# Antibody mutations against a Salinimonas Hpt domain-containing protein

The target, an Hpt domain-containing protein from Salinimonas: MSDTPITFNREGALQRLMNNETLLNRILEIFFGQAETRLSDIRQDIQQGRYSDAQATTHGLKGSAGEVGAERLHRCLGDLEKALKENSAQAEELYKVAVVEYQQFSQQAR

The starting antibody Fv, numbered sequentially along each chain: VH: EVQLQQSGTVLARPGASVKMSCEASGYTFTSRIMHWVKQRPGQGLEWIGAISQFNGETSYIQKFKGKAKLTAVTSTTSVYMELSSLTNEDSAVYYCTLNDDFLFKDYWGQGTLVTVSA VL: EIVLTQSPVTLSVTPGDSVSLSCRASRDILYFLHWFQQTSHESPRLLIKYADIRLSGIPSRFSGSGSGTDFTLSINSVETEDFGMYFCQQANQFPYTFGGGTKLEIK

Computed backbone of the complex, before any changes:
């Protein structure tokens, strides 16, 4: 099993940005400016059975989460994406887990 | 549109130094990190190092410490790489690249060919 | 520095075949693994970011998987434009490193 993902790996994200705190804050602002709309779109698409559209949005959000060091959220969005690709009934529960992980990340990164 | 324009082919002698450039356009220069990659003819990719376009901080792989020097000039939105003490092993194409882009795009310069010969 | 070992070194296939390319890291890099393609004398291009995030404009026949130390690039139904070199790169920590590459060639 790989290293356990954490809610916000700020040190890792900062190191990848060559210790540029201003850039990290700017990237986080971009992430937060888009994330809630994306989560809302995913929920709506799941509820309306549009799993392919939900998967596409989840894929994009997962990439953004990975870049900012939201490691637990990234993992949860990966699980959700897989469920959406498979049309699994677990998608709705996994979406709820992703929302919780987003909220945890938000509390630590804002 | 993001573009990375690299300087032209360099013919150099062993022991010399060369300085090549990567001019960036189409994005906010100080928002990114520029990476440099070496590729010898018919061979794989080697990561050389990176420079923050915001504050000039650098990182190099051990093989290139003391060999390569990266600098960034905000006023001309350009990054430079200087290679010193050239040998035949330095004959390669050198790329600048923005592959730490938050938004799912990568950009590469067209490459600068360096040929070191006696 | 983190060593990436790609296998196989060369993979000879007929268009329409499906293939998997392996990349193994010398230590845990979580999901910070990228895949690049270089099909000509041109610059490489990024196919997959963060192990399994396909970039915009990359055909859906390309997919990535894995985490930790073992990663795979899959190409379903190889097309003639896909022949060339494929490189993995770890971006977990500086210095970044590339794998040695896998050559995908026509049989």
């Amino acid at each position: 099993m790989s290293d356990t993902p954490i809610t916000f790996n700020r040190e890792g994200a900062l190191q990848r940005l060559m210790n540029n705190e201003t850039l990290l804050n700017r990237i986080l602002e971009i992430f937060f400016g888009q994330a809630e709309t994306r989560l809302s779109d995913i929920r709506q698409d799941i509820q309306q059975g549009r799993y392919s559209d939900a998967q596409a949005t989840t894929h994009g959000l997962k990439g953004s989460a990975g870049e900012v060091g939201a490691e637990r959220l990234h993992r949860c969005l990966g699980d959700l994406e897989k469920a959406l690709k498979e049309n699994s009934a677990q998608a709705e529960e996994l979406y709820k887990v992703a929302v919780v992980e987003y909220q945890q990340f938000s509390q630590q990164a804002r | 549109e993001v573009q990375l324009q690299q300087s032209g082919t360099v013919l150099a002698r062993p022991g010399a130094s060369v300085k090549m450039s990567c001019e960036a356009s189409g994005y906010t220069f100080t928002s990114r990190i520029m990476h440099w990659v070496k590729q010898r003819p018919g061979q794989g990719l080697e990561w050389i190092g990176a420079i923050s376009q915001f504050n000039g901080e650098t990182s190099y792989i051990q093989k290139f410490k003391g060999k390569a020097k990266l600098t960034a000039v905000t006023s001309t939105t350009s990054v430079y790489m200087e290679l010193s003490s050239l040998t035949n092993e330095d004959s390669a194409v050198y790329y600048c690249t923005l592959n730490d882009d938050f938004l799912f795009k990568d950009y590469w310069g067209q490459g600068t060919l360096v040929t070191v010969s006696a | 520095e983190i060593v990436l070992t790609q296998s196989p070194v060369t993979l000879s296939v007929t268009p329409g075949d499906s293939v998997s390319l392996s990349c193994r890291a010398s230590r845990d890099i979580l999901y910070f693994l990228h895949w690049f393609q270089q099909t000509s004398h041109e610059s490489p291009r990024l196919l997959i970011k963060y192990a399994d995030i396909r970039l915009s404009g990359i055909p859906s026949r390309f997919s990535g998987s894995g985490s930790g130390t073992d990663f795979t690039l899959s190409i379903n139904s190889v097309e003639t434009e896909d022949f060339g070199m494929y490189f993995c790169q770890q971006a977990n920590q500086f210095p970044y490193t590339f794998g040695g590459g896998t050559k995908l060639e026509i049989k």

All structures and binding outcomes here are predictions, with no experimental measurements behind them.

## Candidate 1

Q: Heavy-chain Ala50 grazes target Met18, and light-chain Asp52 forms a salt bridge with target Lys62. What does Ala50Ser/Asp52Glu do?

A: It ranks far lower than the starting design, which remains the baseline. The model cannot place it reliably. Glutamate keeps the charge but may be too long, though either mutation could be responsible.

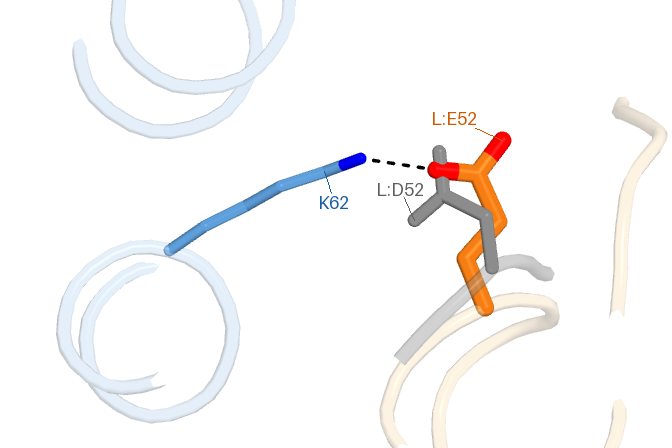
Light-chain Asp52Glu near target Lys62, with the old side chain gray, the new one orange and the target blue. Each close-up shows one of several predicted models, with close polar atoms joined by dashes; the text follows the consensus of the predictions, so the two can differ.

## Candidate 2

Q: Heavy-chain Asp101 only brushes target Glu67. How does Asp101Tyr fare?

A: It is predicted to be helpful and joins the baseline. Tyr101 rests against target Leu17, Leu23, Ile27 and Glu67, and light-chain Tyr50 gains a hydrogen bond to that glutamate. The ring probably covers a hydrophobic patch while removing a negative charge near another.

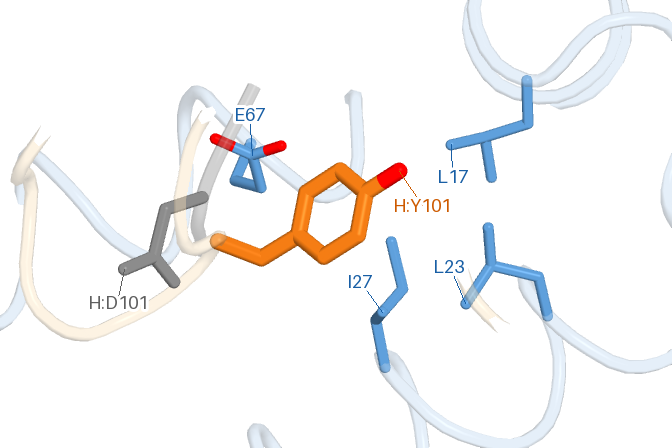
Heavy-chain Asp101Tyr with target Leu17, Leu23, Ile27 and Glu67.

## Candidate 3

Q: Heavy-chain Ile51 skims target Met18; light-chain Tyr31 contacts target Gly66 and His74, hydrogen-bonding to the glycine's backbone. What follows from Ile51Trp/Tyr31His?

A: Binding becomes far less likely, by the model, and no dependable complex emerges. Histidine may fall short of tyrosine's reach, or tryptophan may crowd its own loop.

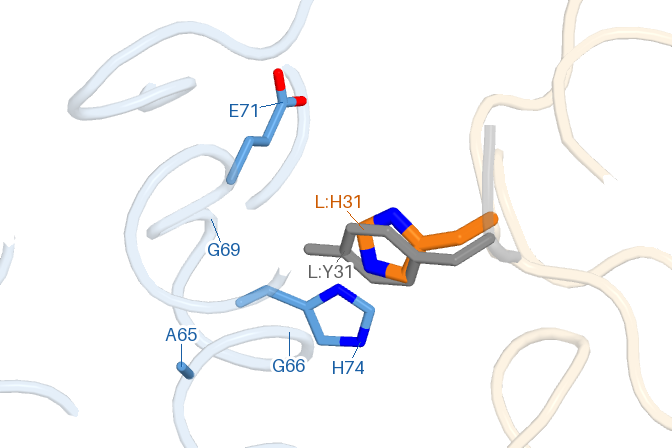
Light-chain Tyr31His with target Gly66, Glu71 and His74.

## Candidate 4

Q: Heavy-chain Glu57 lightly touches target Met18 and Asn19. Does Glu57Leu matter?

A: The ranking hardly moves, and the baseline stays. Leucine only grazes target Met18, suggesting that this position contributes little.

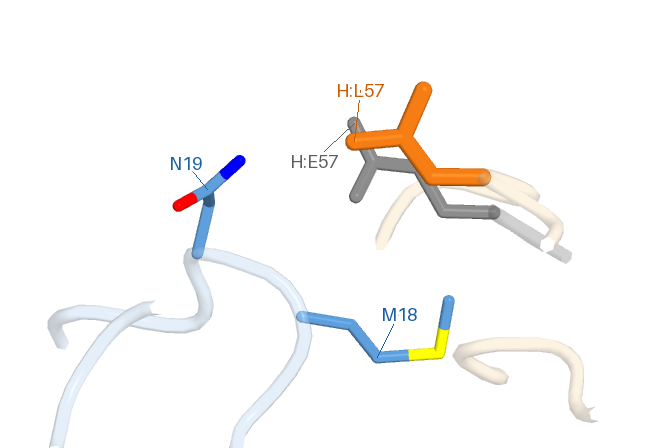
Heavy-chain Glu57Leu beside target Met18 and Asn19.

## Candidate 5

Q: Heavy-chain Ile33 lies against target Leu17 and Met18, while heavy-chain Thr58 brushes the methionine. What about Ile33Val/Thr58Ser?

A: The pair is predicted to be harmless but is not kept. Valine retains both contacts and serine stays peripheral, so a smaller hydrophobic residue seems sufficient at 33.

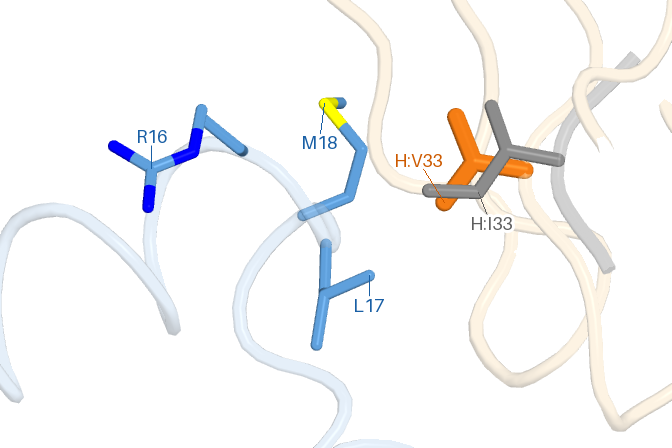
Heavy-chain Ile33Val with target Arg16, Leu17 and Met18.

## Candidate 6

Q: Light-chain Leu30 just reaches target Asp3 and Glu71. Where does Leu30Tyr rank?

A: About level with the baseline, which stands. Tyrosine meets target Ser2, but a contact with a possibly flexible chain end may be worth little.

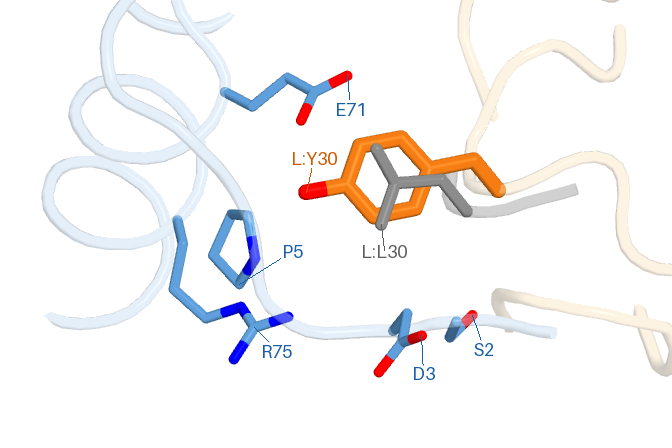
Light-chain Leu30Tyr near target Ser2, Asp3 and Glu71.

## Candidate 7

Q: Heavy-chain Ile33 contacts target Leu17 and Met18, and heavy-chain Phe54 leans on target Asn20. How does Ile33Arg/Phe54Leu fare?

A: It is predicted to be very harmful, leaving the antibody's placement uncertain. A charged arginine against hydrophobic residues is the likelier cause, although neither mutation is tested alone.

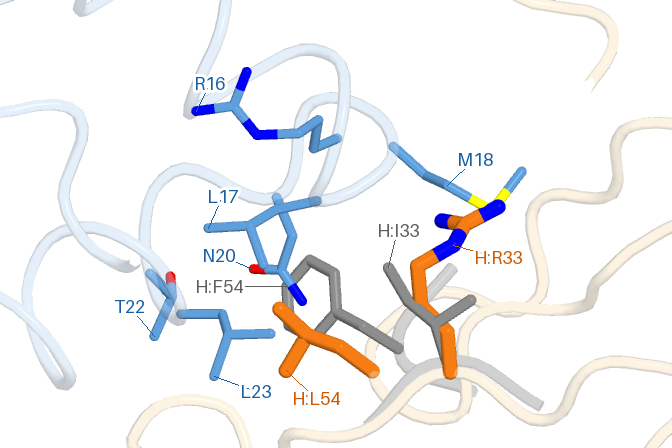
Heavy-chain Ile33Arg/Phe54Leu laid onto the earlier pose, with target Leu17, Met18 and Asn20.

## Candidate 8

Q: Heavy-chain Phe102 sits against target Ile27, Ile30 and Ser64; light-chain Tyr31 engages target Gly66 and His74. What does Phe102Tyr/Tyr31Ile do?

A: This candidate ranks far lower and yields no trustworthy structure. Isoleucine lacks tyrosine's ring and hydroxyl, a plausible cause, but this pair alone cannot assign blame.

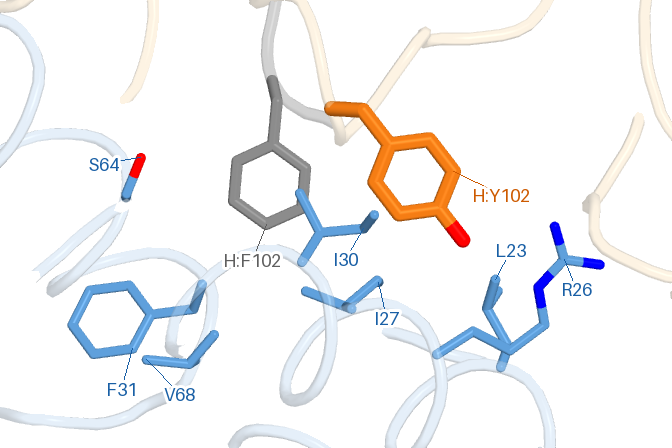
Heavy-chain Phe102Tyr with target Ile27, Ile30 and Ser64.

## Candidate 9

Q: What if heavy-chain Phe102Tyr comes alone, at the same contact with target Ile27, Ile30 and Ser64?

A: It is predicted to be harmless, and the baseline is unchanged. Tyrosine still covers both isoleucines. That points to light-chain Tyr31Ile as the main problem in candidate 8.

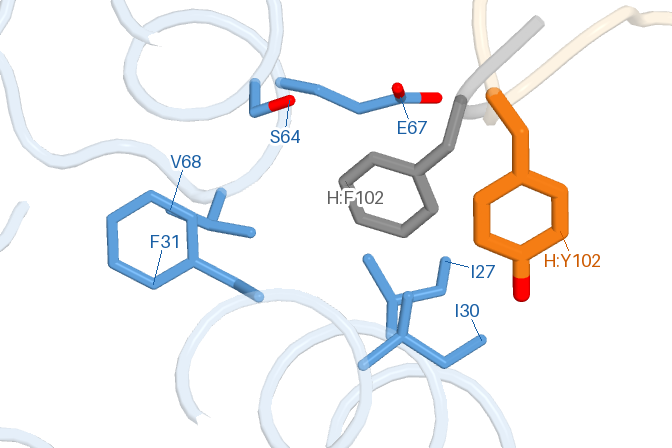
Heavy-chain Phe102Tyr with target Ile27, Ile30 and Phe31.

## Candidate 10

Q: Heavy-chain Phe54 rests on target Asn20, and heavy-chain Asn55 skims target Met18. What comes of Phe54Gly/Asn55Tyr?

A: The rank is about the same, so the baseline holds. Glycine makes no lasting contact, but the new tyrosine takes over target Asn20. One ring may compensate for the other.

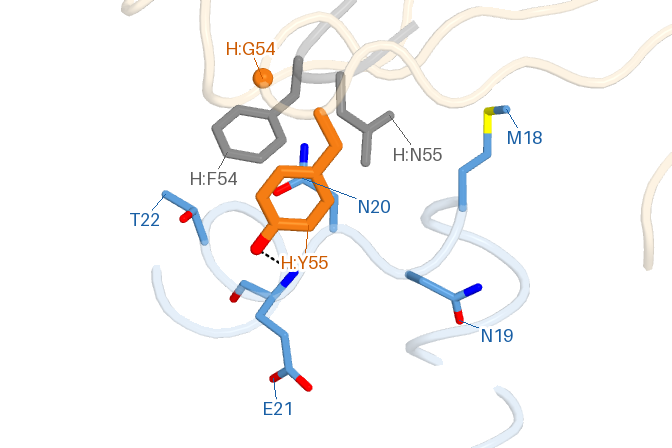
Heavy-chain Phe54Gly/Asn55Tyr near target Met18, Asn19 and Asn20.

## Candidate 11

Q: Light-chain Phe32 lies against target Arg16, and light-chain Ile53 against target His59, Lys62 and Gly63. How does Phe32Tyr/Ile53Thr compare?

A: It ranks higher and becomes the baseline. Tyr32 keeps target Arg16 and adds a hydrogen bond to target Glu71, while Thr53 retains target His59 and Gly63. Light-chain Tyr31 loses its hydrogen bond. The new bond may explain the gain, or threonine may better suit its polar surroundings.

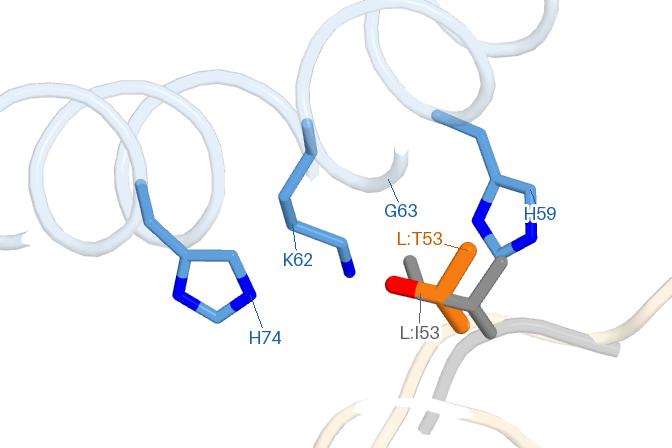
Light-chain Ile53Thr with target His59, Lys62 and Gly63.

## Candidate 12

Q: Heavy-chain Thr58 grazes target Met18, and the backbone of light-chain Arg54 hydrogen-bonds to target His59. Does Thr58Gly/Arg54Glu matter?

A: The predicted effect is neutral, and neither is kept. Both contacts persist. Reversing the charge is probably tolerated because the bond uses the backbone.

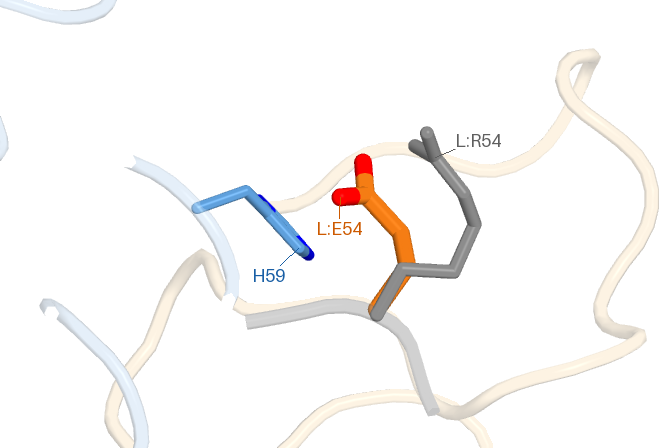
Light-chain Arg54Glu beside target His59.

## Candidate 13

Q: Light-chain Ala91 brushes target Arg16, and light-chain Phe94 covers target Arg16 and Met18. What does Ala91Leu/Phe94Gln do?

A: The candidate is more likely to bind, by the model, and both mutations enter the baseline. Leu91 still makes little contact, but Gln94 hydrogen-bonds with target Gln15. Light-chain Tyr31 and Tyr96 gain bonds to the backbones of target Gly66 and Arg16 respectively, and heavy-chain Ser59 meets target Met18. This richer polar network plausibly explains the pair's advantage.

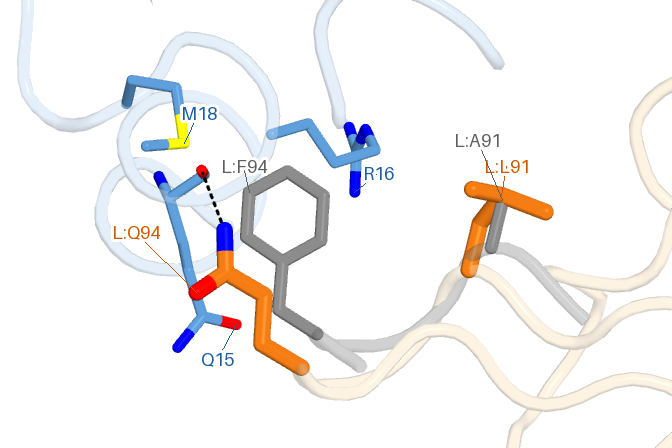
Light-chain Ala91Leu/Phe94Gln with target Gln15, Arg16 and Met18.

## Candidate 14

Q: Light-chain Tyr31 engages target Gly66, Glu71 and His74, while light-chain Asp52 pairs with target Lys62. Where does Tyr31Asn/Asp52Gly rank?

A: Far lower. Asn31 hydrogen-bonds to target His74, and the Gly52 backbone to target His59. These bonds apparently cannot replace the ring's broad contact and the salt bridge, which disappear together.

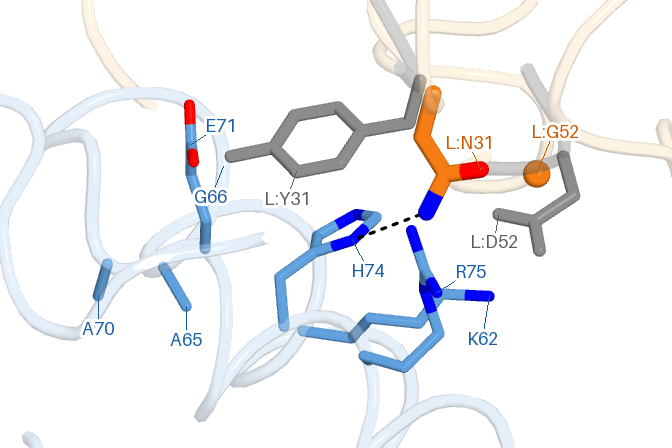
Light-chain Tyr31Asn/Asp52Gly with target Lys62, Gly66, Glu71 and His74.

## Candidate 15

Q: Light-chain Leu30 now contacts target Pro5 and Glu71; light-chain Tyr32 touches target Arg16 and bonds to that glutamate. What about Leu30Arg/Tyr32Lys?

A: The pair is predicted to be very harmful, with no reliable complex to inspect. Positive charges might seem to suit target Glu71, but target Arg16 could repel them, and the aromatic ring is gone.

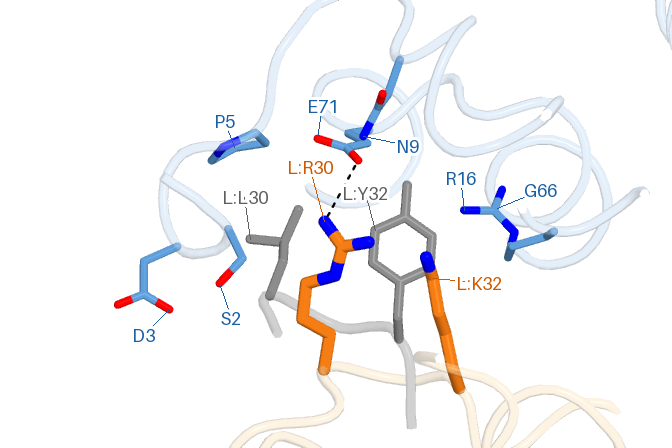
Light-chain Leu30Arg/Tyr32Lys near target Pro5, Arg16 and Glu71.

## Candidate 16

Q: Heavy-chain Phe102 contacts target Ile27, Ile30, Ser64 and Glu67, and light-chain Lys49 forms a salt bridge with that glutamate. How does Phe102Trp/Lys49Gln fare?

A: By the model, it is far less likely to bind. Tryptophan keeps only target Ile30, and glutamine scarcely reaches the glutamate. An oversized ring, the lost charge pair or both may be responsible.

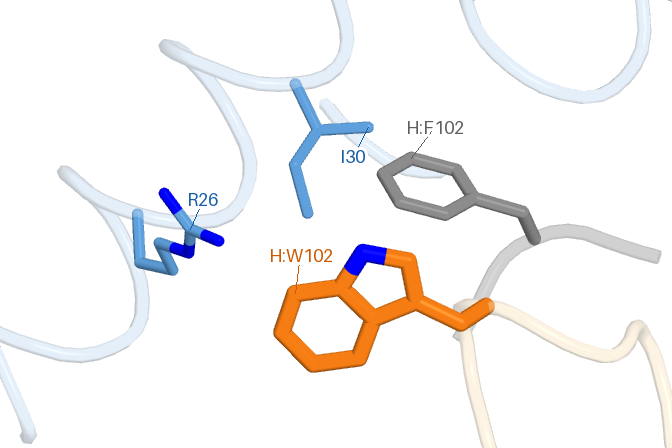
Heavy-chain Phe102Trp near target Arg26 and Ile30, with the old binder laid onto the new pose.

## Candidate 17

Q: Light-chain Leu30 rests against target Pro5 and Glu71. What does Leu30Asp change?

A: Very little in rank, so leucine stays. Aspartate hydrogen-bonds to target Ser2 but sits near the like-charged target Glu71, and these effects may cancel.

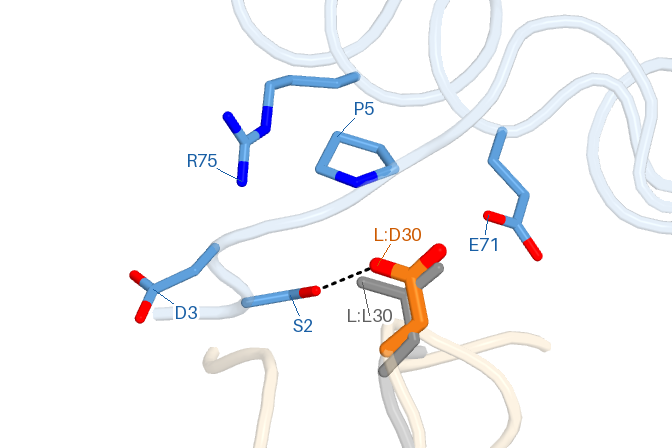
Light-chain Leu30Asp with target Ser2, Pro5 and Glu71.

## Candidate 18

Q: Heavy-chain Phe102 spans target Ile27, Ile30, Ser64 and Glu67, while light-chain Leu91 grazes target Arg16. Where does Phe102Thr/Leu91Tyr land?

A: It ranks lower. Tyr91 settles against target Arg16, but Thr102 retains only target Ile30, and light-chain Tyr31 and Tyr96 lose their hydrogen bonds. Threonine is probably too small for the patch, though the added tyrosine could also disturb its neighbours.

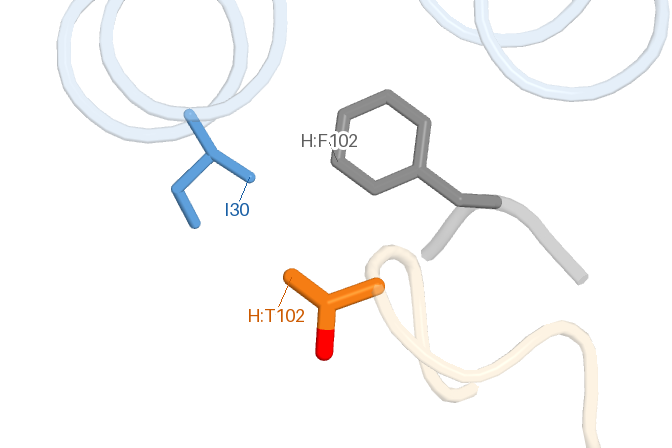
Heavy-chain Phe102Thr beside target Ile30, with the old binder laid onto the new pose.

## What this target wants from a binder

Candidate 13 is the overall best, ranking far higher than the start with a confidently predicted interface. It carries heavy-chain Asp101Tyr and light-chain Phe32Tyr/Ile53Thr/Ala91Leu/Phe94Gln.

Its sequence: VH: EVQLQQSGTVLARPGASVKMSCEASGYTFTSRIMHWVKQRPGQGLEWIGAISQFNGETSYIQKFKGKAKLTAVTSTTSVYMELSSLTNEDSAVYYCTLNDYFLFKDYWGQGTLVTVSA VL: EIVLTQSPVTLSVTPGDSVSLSCRASRDILYYLHWFQQTSHESPRLLIKYADTRLSGIPSRFSGSGSGTDFTLSINSVETEDFGMYFCQQLNQQPYTFGGGTKLEIK

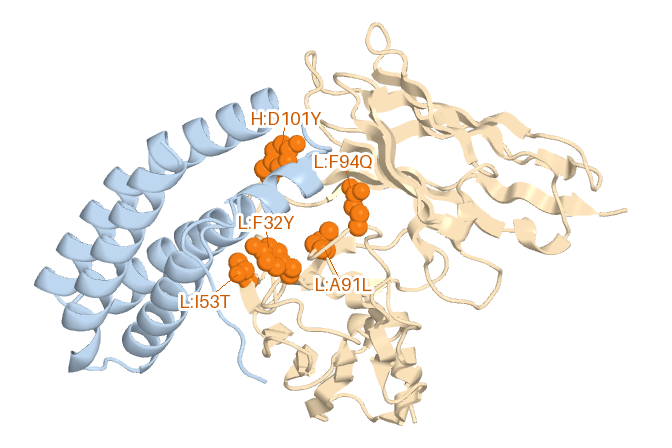
The final complex, with the target pale blue, the binder pale orange and side chains that differ from the start as orange spheres.

The predictions favor aromatic rings over target Leu17, Leu23, Ile27 and Ile30: tyrosine at heavy-chain 101, and phenylalanine or tyrosine at 102. Isoleucine or valine suits heavy-chain 33, beside target Leu17 and Met18.

On the light chain they favor polar partners: Tyr31 for target Gly66, Tyr32 for target Arg16 and Glu71, Gln94 for target Gln15, and Lys49 and Asp52 opposite target Glu67 and Lys62. These preferences come from paired mutations, so individual contributions remain inferred.

Heavy-chain 57 and 58 and light-chain 30 and 54 appear to tolerate some variation. The predictions argue against replacing light-chain Tyr31, disturbing the salt bridges, greatly resizing heavy-chain 102, or adding positive charge at heavy-chain 33 or at light-chain 30 and 32 together.